# Designing an antibody Fv against gamma-glutamylcyclotransferase

The target, a gamma-glutamylcyclotransferase from Pseudomonadota: MNSLFVYGTLAPGERNAHIMDGMTGTWQKASVRGKKFIKGWGRSKLAPGFFPDPNGDLVKGLIFRSNDLPAHWQRLDDFEGADYQRVEIEAILDTGELITTFIYRAVPRT

The starting Fv: VH: QVQLQESGPGLVAPSQSLSITCTVSGFSLTSYYVNWVRQPPGKGLEWLGMIATGGHTSYNSALKSRLSISKDNSKSQVFLKMNSLHTDDTARYYCAREDDLSFDYWGQGTTVTVSS VL: DIVLTQSPASLSASVGETVTITCRASGNIDEELAWYQQKQGKSPQLLVYYAEYLDDGVPSRFSGSGSGTQYSLKINSLQPDDFGSYYCQHAAAVVTFGGGTKLEIK

The two are predicted to dock like this:
Amino acid sequence: MNSLFVYGTLAPGERNAHIMDGMTGTWQKASVRGKKFIKGWGRSKLAPGFFPDPNGDLVKGLIFRSNDLPAHWQRLDDFEGADYQRVEIEAILDTGELITTFIYRAVPRT
Amino acid sequence: QVQLQESGPGLVAPSQSLSITCTVSGFSLTSYYVNWVRQPPGKGLEWLGMIATGGHTSYNSALKSRLSISKDNSKSQVFLKMNSLHTDDTARYYCAREDDLSFDYWGQGTTVTVSS
Amino acid sequence: DIVLTQSPASLSASVGETVTITCRASGNIDEELAWYQQKQGKSPQLLVYYAEYLDDGVPSRFSGSGSGTQYSLKINSLQPDDFGSYYCQHAAAVVTFGGGTKLEIK
């Protein structure tokens, strides 16, 4: 599936929404199971981080679907940097439907 | 050491254009966003616009038709251009580095007076 | 676009007093709010980020708080160096500043 779940500033209207420019696609409300730390990630250590956990709480966000994503994954990976890793996760749509999507999870601090 | 320094014309006549250069050091324009902010004498801060690491720009809605922001990464310079100046554009003009939604370093600012 | 309404516009206080400055957003901003201090004749300086975290070197007598649409900056035990102007800020697709609060010595 060519999709990305976002829970931070890449979302429409947010500070970094422009990073998603150049791709034609759709946005849809969804949730993923895990834990979102408010901050601790990114260059300034103020960006949020998500840790997958199948037994965790629902974390709200948006799924971006686009056939253009394969041409942009490297650029998006470079933007997110070393504090994040792109992985697959099961997301829950507002309808209750389950889909597999990509997410940028936080890399543990050590 | 992170530094930003604005360089502008000082005095400009109405209806002309303003060009200000922000020269940065201690960081790369490929790693940080830069914002422009102005402050009229005795008044508050007004955001003008920004340029992102990849060259995307965003502008104050009320001023967008008159503003252009560009940069040269290799020269470590960010440029502000404002057309069709009015006396109300008299202000101190700042550039500032953005890190995670906040402006952590500011230049000293340069005063621009628009007067005939 | 988010509008930030800052109050009061000006405030007089004495050294040693505690003051609170408020910033109200026209919509929920999820604590994505910064505070800046500007001393007369100087550039603004970052004071608080993400509503509550102090920038390096900021004295602990400053504190930020709030959530949703309501935010505050509190300054305990005012010092002579604290007088000046204060601005709140929110950054999204566009950036918005509050109108400012001038803090003057009484």

The site is built mostly from target loops, one spanning Gly13 to Asn16 and another Arg43 to Leu46, with the helical His18 and the strand residue Ile38 nearby. At the start, both antibody chains gather around target Arg15.

Binder residues always carry the label VH or VL, and unlabelled residues belong to the target. Numbering runs sequentially along each chain and follows no antibody scheme. Each step modifies the incumbent, the best design so far, and is judged against it. Every structure and binding effect described here is computed, not measured.

## 1. VH p.Ser31Arg

VH Ser31, in CDR-H1, only grazes Arg43. Carrying p.Ser31Arg, the binder is predicted to attach about as firmly as before, so the incumbent stays.

The arginine makes a backbone hydrogen bond with Arg43. Elsewhere, VH Asp99 gains a hydrogen bond to Ser44 and VL Tyr49 meets Lys39, while VH Asp100 stops packing against Ser44. Bringing two positive side chains together may offset any gain.

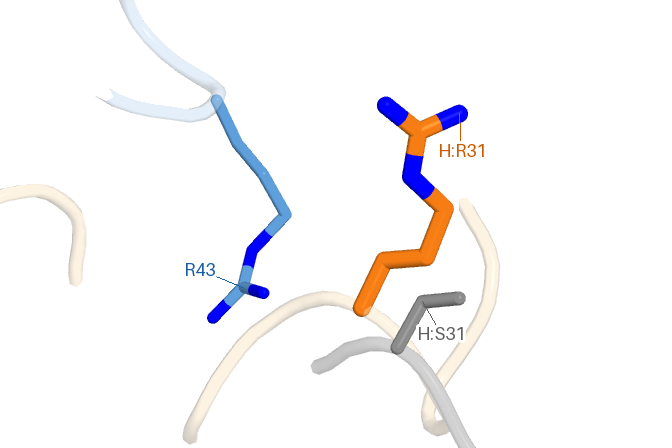
VH p.Ser31Arg beside Arg43, with the old side chain gray, the new one orange and target residues blue, as in all the close-ups. Only one of the repeated predictions is pictured each time, with dashes for its possible hydrogen bonds; a bond that most other predictions lack is treated as absent in the text.

## 2. VL p.Ala93Gly

VL Ala93, in CDR-L3, shares a backbone-to-backbone hydrogen bond with Gly13. The replacement leaves a much weaker predicted binder and is discarded.

No reliable binding arrangement emerges. Glycine has the atoms needed for the same bond, but its flexibility probably makes the loop harder to hold in position.

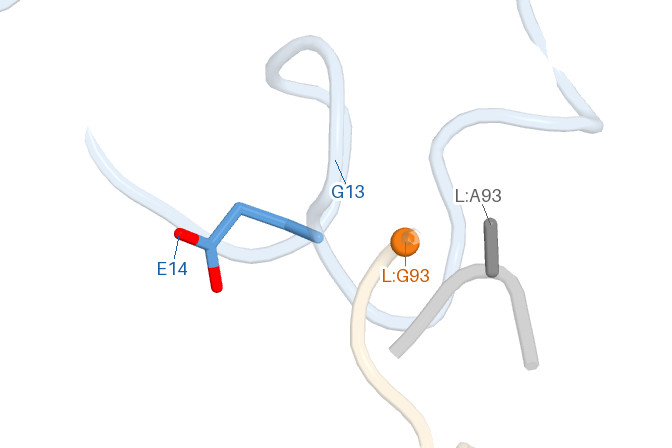
VL p.Ala93Gly with Gly13 and Glu14.

## 3. VL p.Ala93Gln

The same alanine, bonded through its backbone to Gly13, now becomes glutamine. This is expected to leave binding essentially as is, and the incumbent keeps alanine.

Glutamine preserves the bond, rests against Gly13 and adds a backbone hydrogen bond with Arg15. The position seems to depend on backbone geometry, with room for a longer side chain but little reward for one.

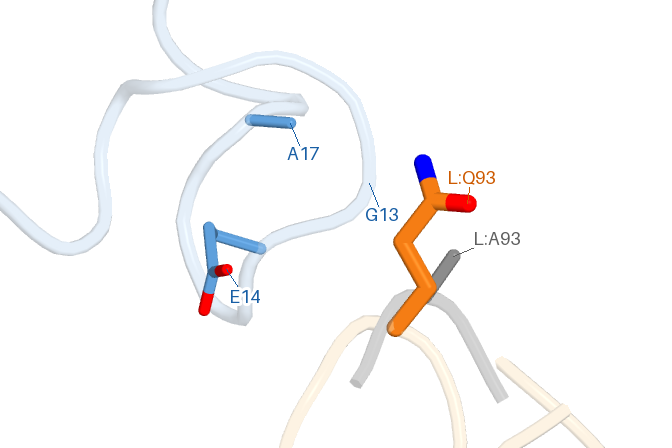
VL p.Ala93Gln with Gly13, Glu14 and Ala17.

## 4. VH p.Tyr33Leu

VH Tyr33, in CDR-H1, hydrogen-bonds to both Asn16 and His18. With leucine here, the binder is predicted to attach far less firmly, and tyrosine is retained.

The variant cannot be placed on the target with confidence. Leucine has neither a flat ring nor a hydroxyl, so it probably cannot bridge these two polar residues.

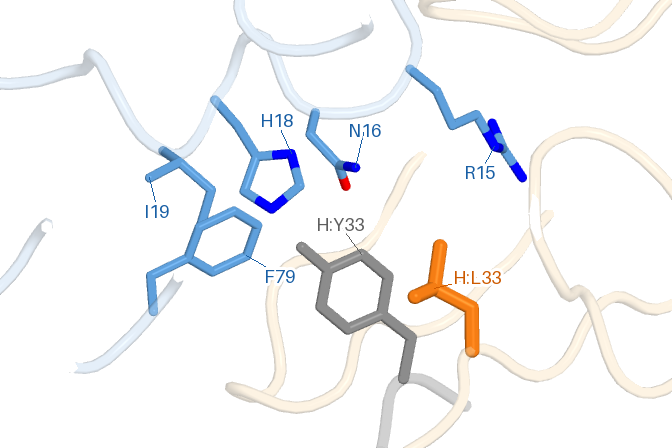
VH p.Tyr33Leu with Arg15, Asn16, His18, Ile19 and Phe79.

## 5. VL p.Ala92Pro and VL p.Val95Ile

Both positions lie in CDR-L3. VL Ala92 hydrogen-bonds through its backbone to Arg15, which VL Val95 only brushes. The pair leaves the binder much weaker in the prediction, and neither is kept.

The complex has no dependable geometry. Proline could distort the backbone that receives Arg15, or isoleucine could crowd its surroundings; this step cannot separate the two.

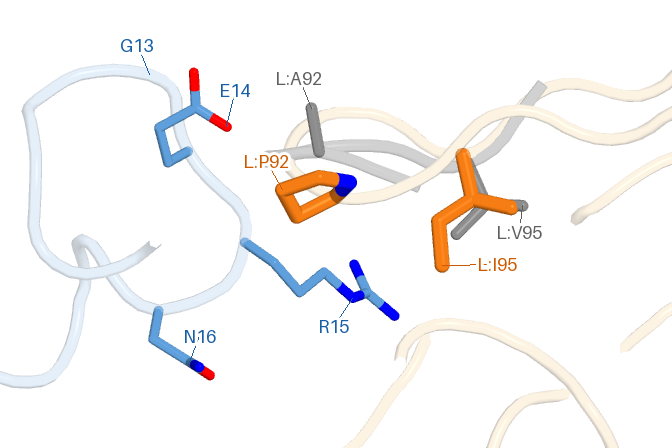
VL p.Ala92Pro and VL p.Val95Ile, laid onto the incumbent's pose, with Gly13, Glu14, Arg15 and Asn16.

## 6. VH p.Ser31Val and VL p.Ala93Pro

VH Ser31 lightly touches Arg43, and VL Ala93 makes the backbone bond to Gly13. Together these replacements are expected to weaken binding severely, so both are dropped.

The modelled placement becomes uncertain. Proline lacks an amide hydrogen and restricts the backbone, which fits the idea that VL position 93 needs a particular conformation. The valine is not tested alone, however, and may also contribute.

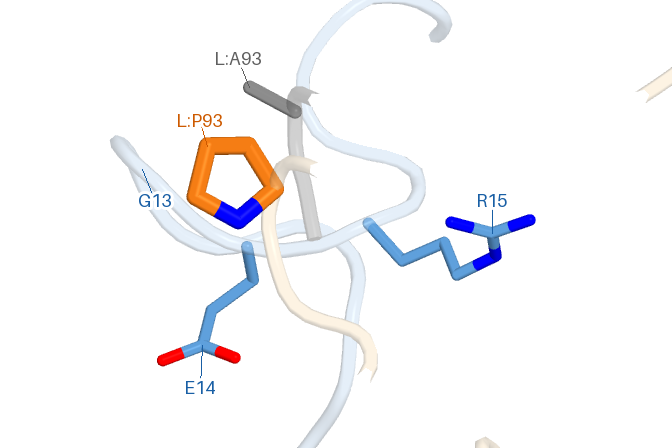
VL p.Ala93Pro with Gly13, Glu14 and Arg15.

## 7. VL p.Ala91Val

VL Ala91, in CDR-L3, lies against Arg15. Carrying p.Ala91Val, the binder is predicted to attach more firmly, and this design becomes the incumbent.

Valine keeps the contact, and VH Glu98 now packs against Arg15 as well as pairing with its charge. VH Asp100 trades its packing on Ser44 for a hydrogen bond to the Leu46 backbone. Arginine has a hydrocarbon stem and a flat face, and two extra methyl groups plausibly enclose it more snugly.

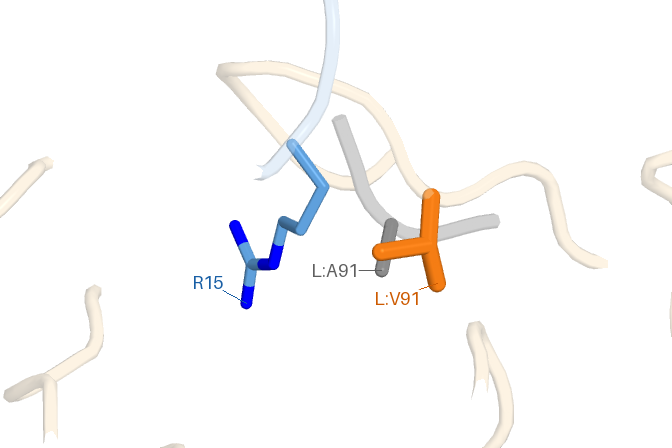
VL p.Ala91Val beside Arg15.

## 8. VH p.Tyr33Phe and VH p.Leu101Ile

VH Tyr33 bonds to Asn16 and His18, while VH Leu101, in CDR-H3, rests on Thr9 and Arg15. These replacements leave a weaker predicted binder, and the incumbent stands.

Phenylalanine stays against His18 but makes neither hydrogen bond. Isoleucine contacts Leu46 in place of Thr9 and Arg15. VH Asp100 loses its hold on Leu46, while VH Asp99 gains contacts with Ser44 and Leu46, and VL Tyr49 bonds to Lys39. The missing hydroxyl, the reduced cover over Arg15, or both could explain the decline.

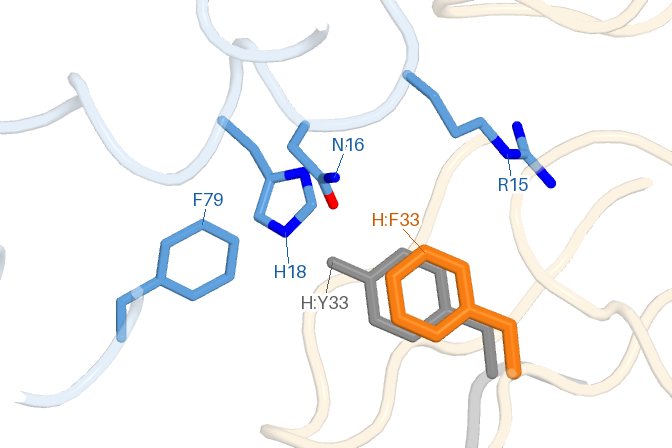
VH p.Tyr33Phe with Arg15, Asn16, His18 and Phe79.

## 9. VL p.Val91Pro

VL Val91 sits against Arg15. Proline here is expected to weaken binding sharply, so valine stays.

No convincing complex is found. Proline is close to valine in size, so the likelier cause is its backbone constraint, imposed next to the CDR-L3 residues that hydrogen-bond to the target.

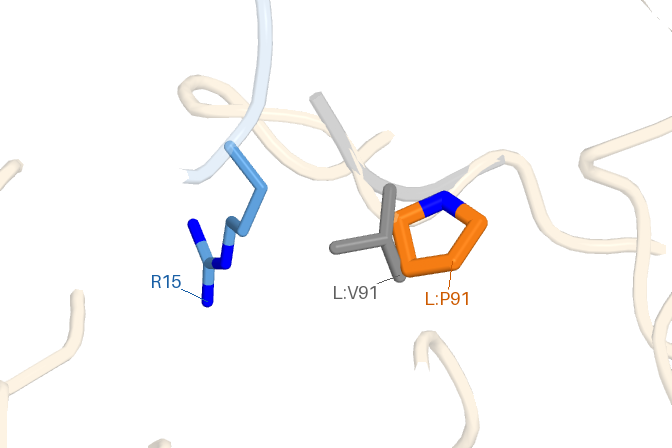
VL p.Val91Pro, laid onto the incumbent's pose, with Arg15.

## 10. VH p.Tyr33Ala

VH Tyr33 still links Asn16 and His18. Carrying alanine instead, the binder is predicted to attach much less firmly, and the replacement is rejected.

As with leucine, the placement is unreliable. Only the phenylalanine variant retains a defined interface, which suggests that the ring helps seat the binder and the hydroxyl adds polar contacts.

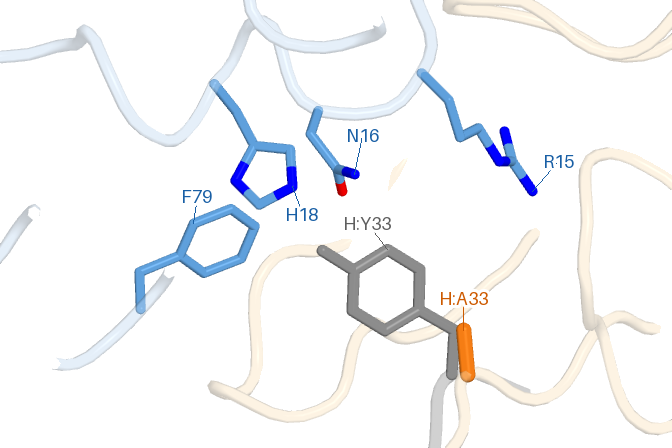
VH p.Tyr33Ala with Arg15, Asn16, His18 and Phe79.

## 11. VH p.Asp99Tyr

VH Asp99, in CDR-H3, hydrogen-bonds to Ser44 in the incumbent. The replacement leaves the binder far weaker by computation and is not adopted.

There is no trustworthy structure from which to read new contacts. A compact carboxylate plausibly suits a loop presenting Ser44 between Arg43 and Lys45, whereas tyrosine removes the charge and adds bulk.

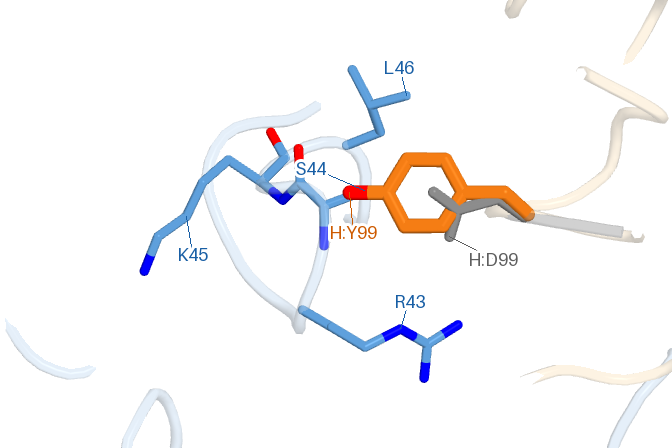
VH p.Asp99Tyr, laid onto the incumbent's pose, with Arg43, Ser44, Lys45 and Leu46.

## 12. VH p.Ala52Val

VH Ala52, in CDR-H2, makes only a glancing contact with His18. Valine is expected to weaken binding greatly, and alanine remains.

The variant finds no well-defined position on the target. So slight a contact does not explain this, although a branched side chain might crowd His18 or disturb the binder's own loops.

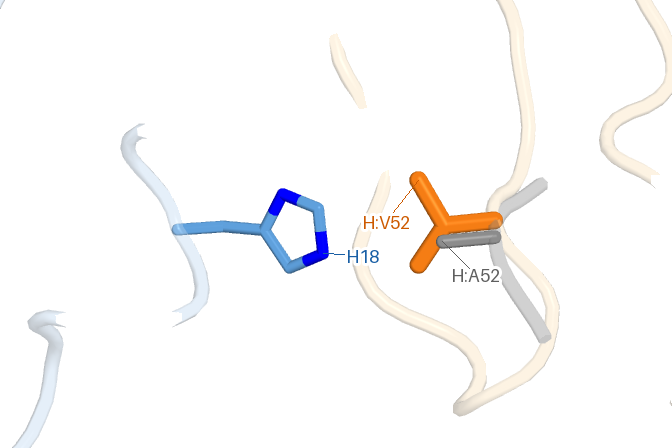
VH p.Ala52Val beside His18.

## 13. VH p.Asp100Ala

VH Asp100, in CDR-H3, hydrogen-bonds to Ser44 and the Leu46 backbone, and also packs against Leu46. Carrying p.Asp100Ala, the binder is predicted to attach more firmly. This is the new incumbent, with VL Val91 carried along.

Alanine merely skims Lys45 and Leu46, so the contacts alone do not account for the gain. Stripping water from a carboxylate beside a leucine may cost more than its hydrogen bonds repay.

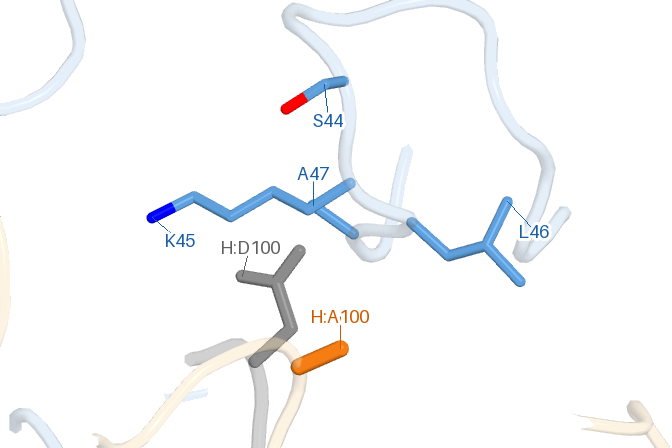
VH p.Asp100Ala with Ser44, Lys45, Leu46 and Ala47.

## 14. VL p.Tyr50Trp

VL Tyr50, in CDR-L2, rests on Ile38. Tryptophan leaves an about equally good predicted binder, so the incumbent keeps tyrosine.

The larger ring holds on to Ile38 and reaches Pro48. Either aromatic seems able to cover this nonpolar patch, and the extra reach brings no clear benefit.

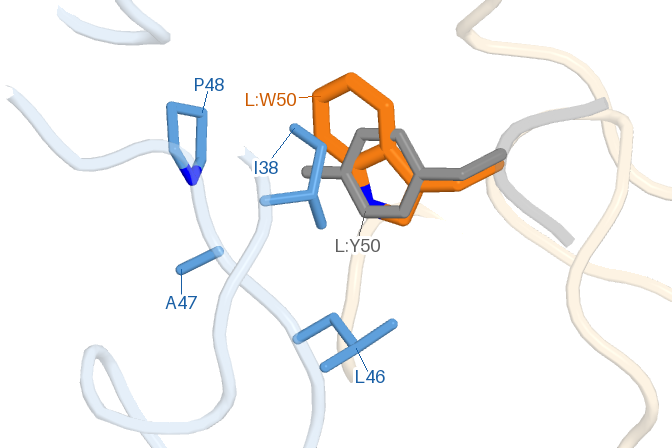
VL p.Tyr50Trp with Ile38, Leu46, Ala47 and Pro48.

## 15. VL p.Tyr50Ile

The tyrosine lying on Ile38 now becomes isoleucine. This is expected to weaken binding, and it is set aside.

Isoleucine scarcely reaches Ile38 and Leu46. VH Asp99 gains a hydrogen bond to Ser44 and VH Ala100 settles against Leu46, without making up the difference. Hydrophobicity alone seems insufficient here without the breadth of a ring.

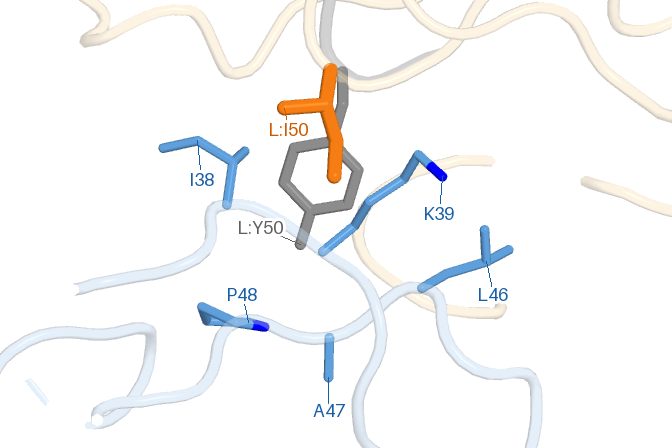
VL p.Tyr50Ile with Ile38, Lys39, Leu46, Ala47 and Pro48.

## 16. VH p.Thr53Ile and VL p.Tyr49Met

VH Thr53, in CDR-H2, has no persistent target contact. The framework residue VL Tyr49 lies against Leu46. Carrying both replacements, the binder is predicted to attach far more firmly, and both join the incumbent.

The isoleucine likewise makes no lasting contact, while methionine packs against both Lys45 and Leu46. VH Asp99 now packs against Ser44 and hydrogen-bonds to it and to the Lys45 backbone. A flexible, nonpolar methionine may let this target loop settle closer, but an indirect effect of the isoleucine is also possible, and neither is tested alone.

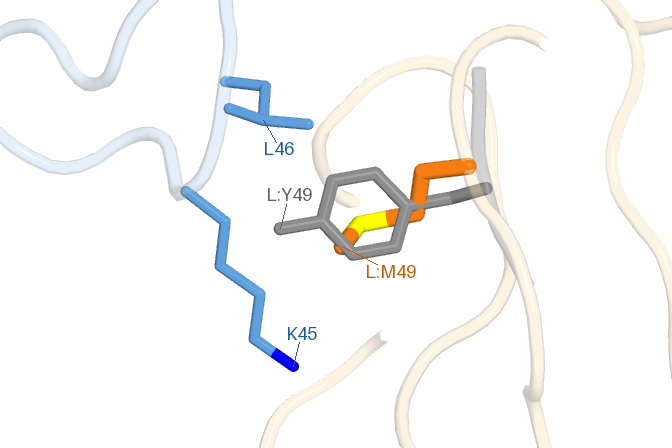
VL p.Tyr49Met with Lys45 and Leu46.

## 17. VH p.Glu98Trp

VH Glu98, in CDR-H3, packs against Arg15 and forms a salt bridge with it. The replacement leaves a far weaker predicted binder, and glutamate stays.

No credible docking arrangement remains. Tryptophan probably both deprives the enclosed arginine of its countercharge and takes up the space it needs.

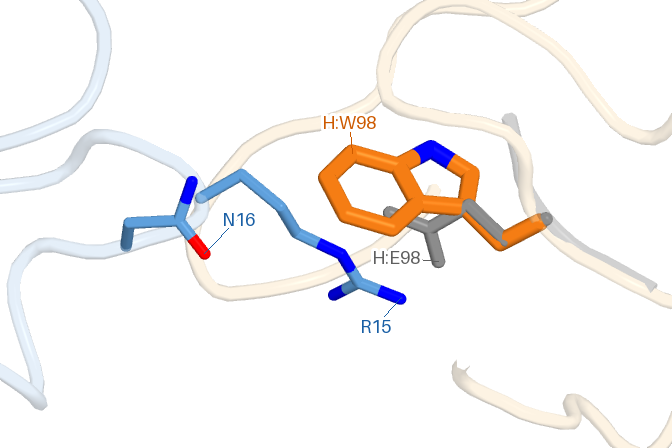
VH p.Glu98Trp, laid onto the incumbent's pose, with Arg15 and Asn16.

## 18. VH p.Tyr32Phe and VL p.Tyr50Lys

VH Tyr32, in CDR-H1, just brushes Arg43, while VL Tyr50 now covers Ile38 and Leu46. The pair is expected to weaken binding, so the incumbent is unchanged.

Phenylalanine has no consistent target contact, and lysine keeps Ile38 but loses Leu46. The close approach of like charges between VL Glu32 and Glu14 disappears, yet this does not rescue the design. Losing the VL ring would fit step 15, though the VH replacement may share responsibility.

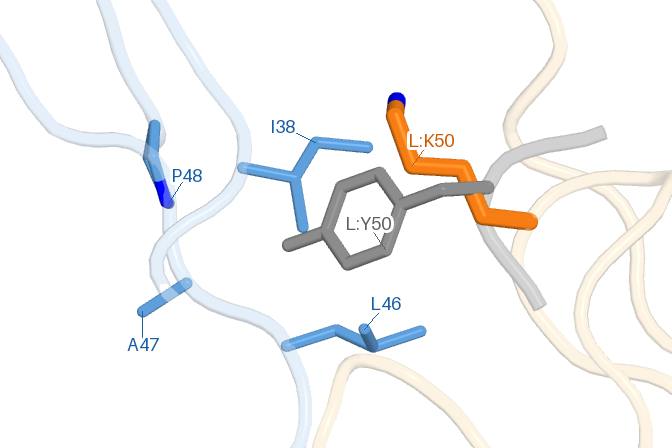
VL p.Tyr50Lys with Ile38, Leu46, Ala47 and Pro48.

## The resulting design

The best design is the incumbent from step 16: VH: QVQLQESGPGLVAPSQSLSITCTVSGFSLTSYYVNWVRQPPGKGLEWLGMIAIGGHTSYNSALKSRLSISKDNSKSQVFLKMNSLHTDDTARYYCAREDALSFDYWGQGTTVTVSS VL: DIVLTQSPASLSASVGETVTITCRASGNIDEELAWYQQKQGKSPQLLVMYAEYLDDGVPSRFSGSGSGTQYSLKINSLQPDDFGSYYCQHVAAVVTFGGGTKLEIK

It carries VH p.Thr53Ile, VH p.Asp100Ala, VL p.Tyr49Met and VL p.Ala91Val. It is predicted to bind far better than the starting Fv, and its interface is modelled with confidence.

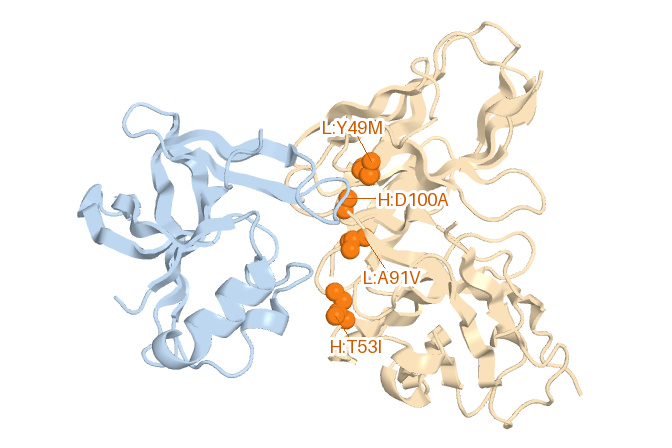
The final complex, with the target pale blue, the binder pale orange and side chains that differ from the start shown as orange spheres.

## What the predictions favor

At Arg15, the predictions favor a countercharge within a close-fitting pocket. VH Glu98 supplies the charge, VH Asn35 and the CDR-L3 backbone supply hydrogen bonds, and VH Met50, VH Leu101 and VL Val91 form the walls. Nearby, Asn16 and His18 are best served by the ring and hydroxyl of VH Tyr33, with a small residue at VH position 52. Alanine or glutamine at VL position 93 supports the backbone bond to Gly13.

At Ser44 and Lys45, the favored design has VH Asp99 making hydrogen bonds. VH Asp104 and VL Asp55 also form salt bridges to Lys45, though neither is varied. Ile38 and Leu46 favor nonpolar cover: an aromatic at VL position 50 and alanine over aspartate at VH position 100. Methionine at VL position 49 is supported only together with isoleucine at VH position 53.

The predictions argue against glycine at VL position 93, proline across VL positions 91 to 93 (tested alone only at 91), loss of the ring at VH position 33 or VL position 50, branching at VH position 52, and bulky aromatics in place of VH Glu98 or VH Asp99.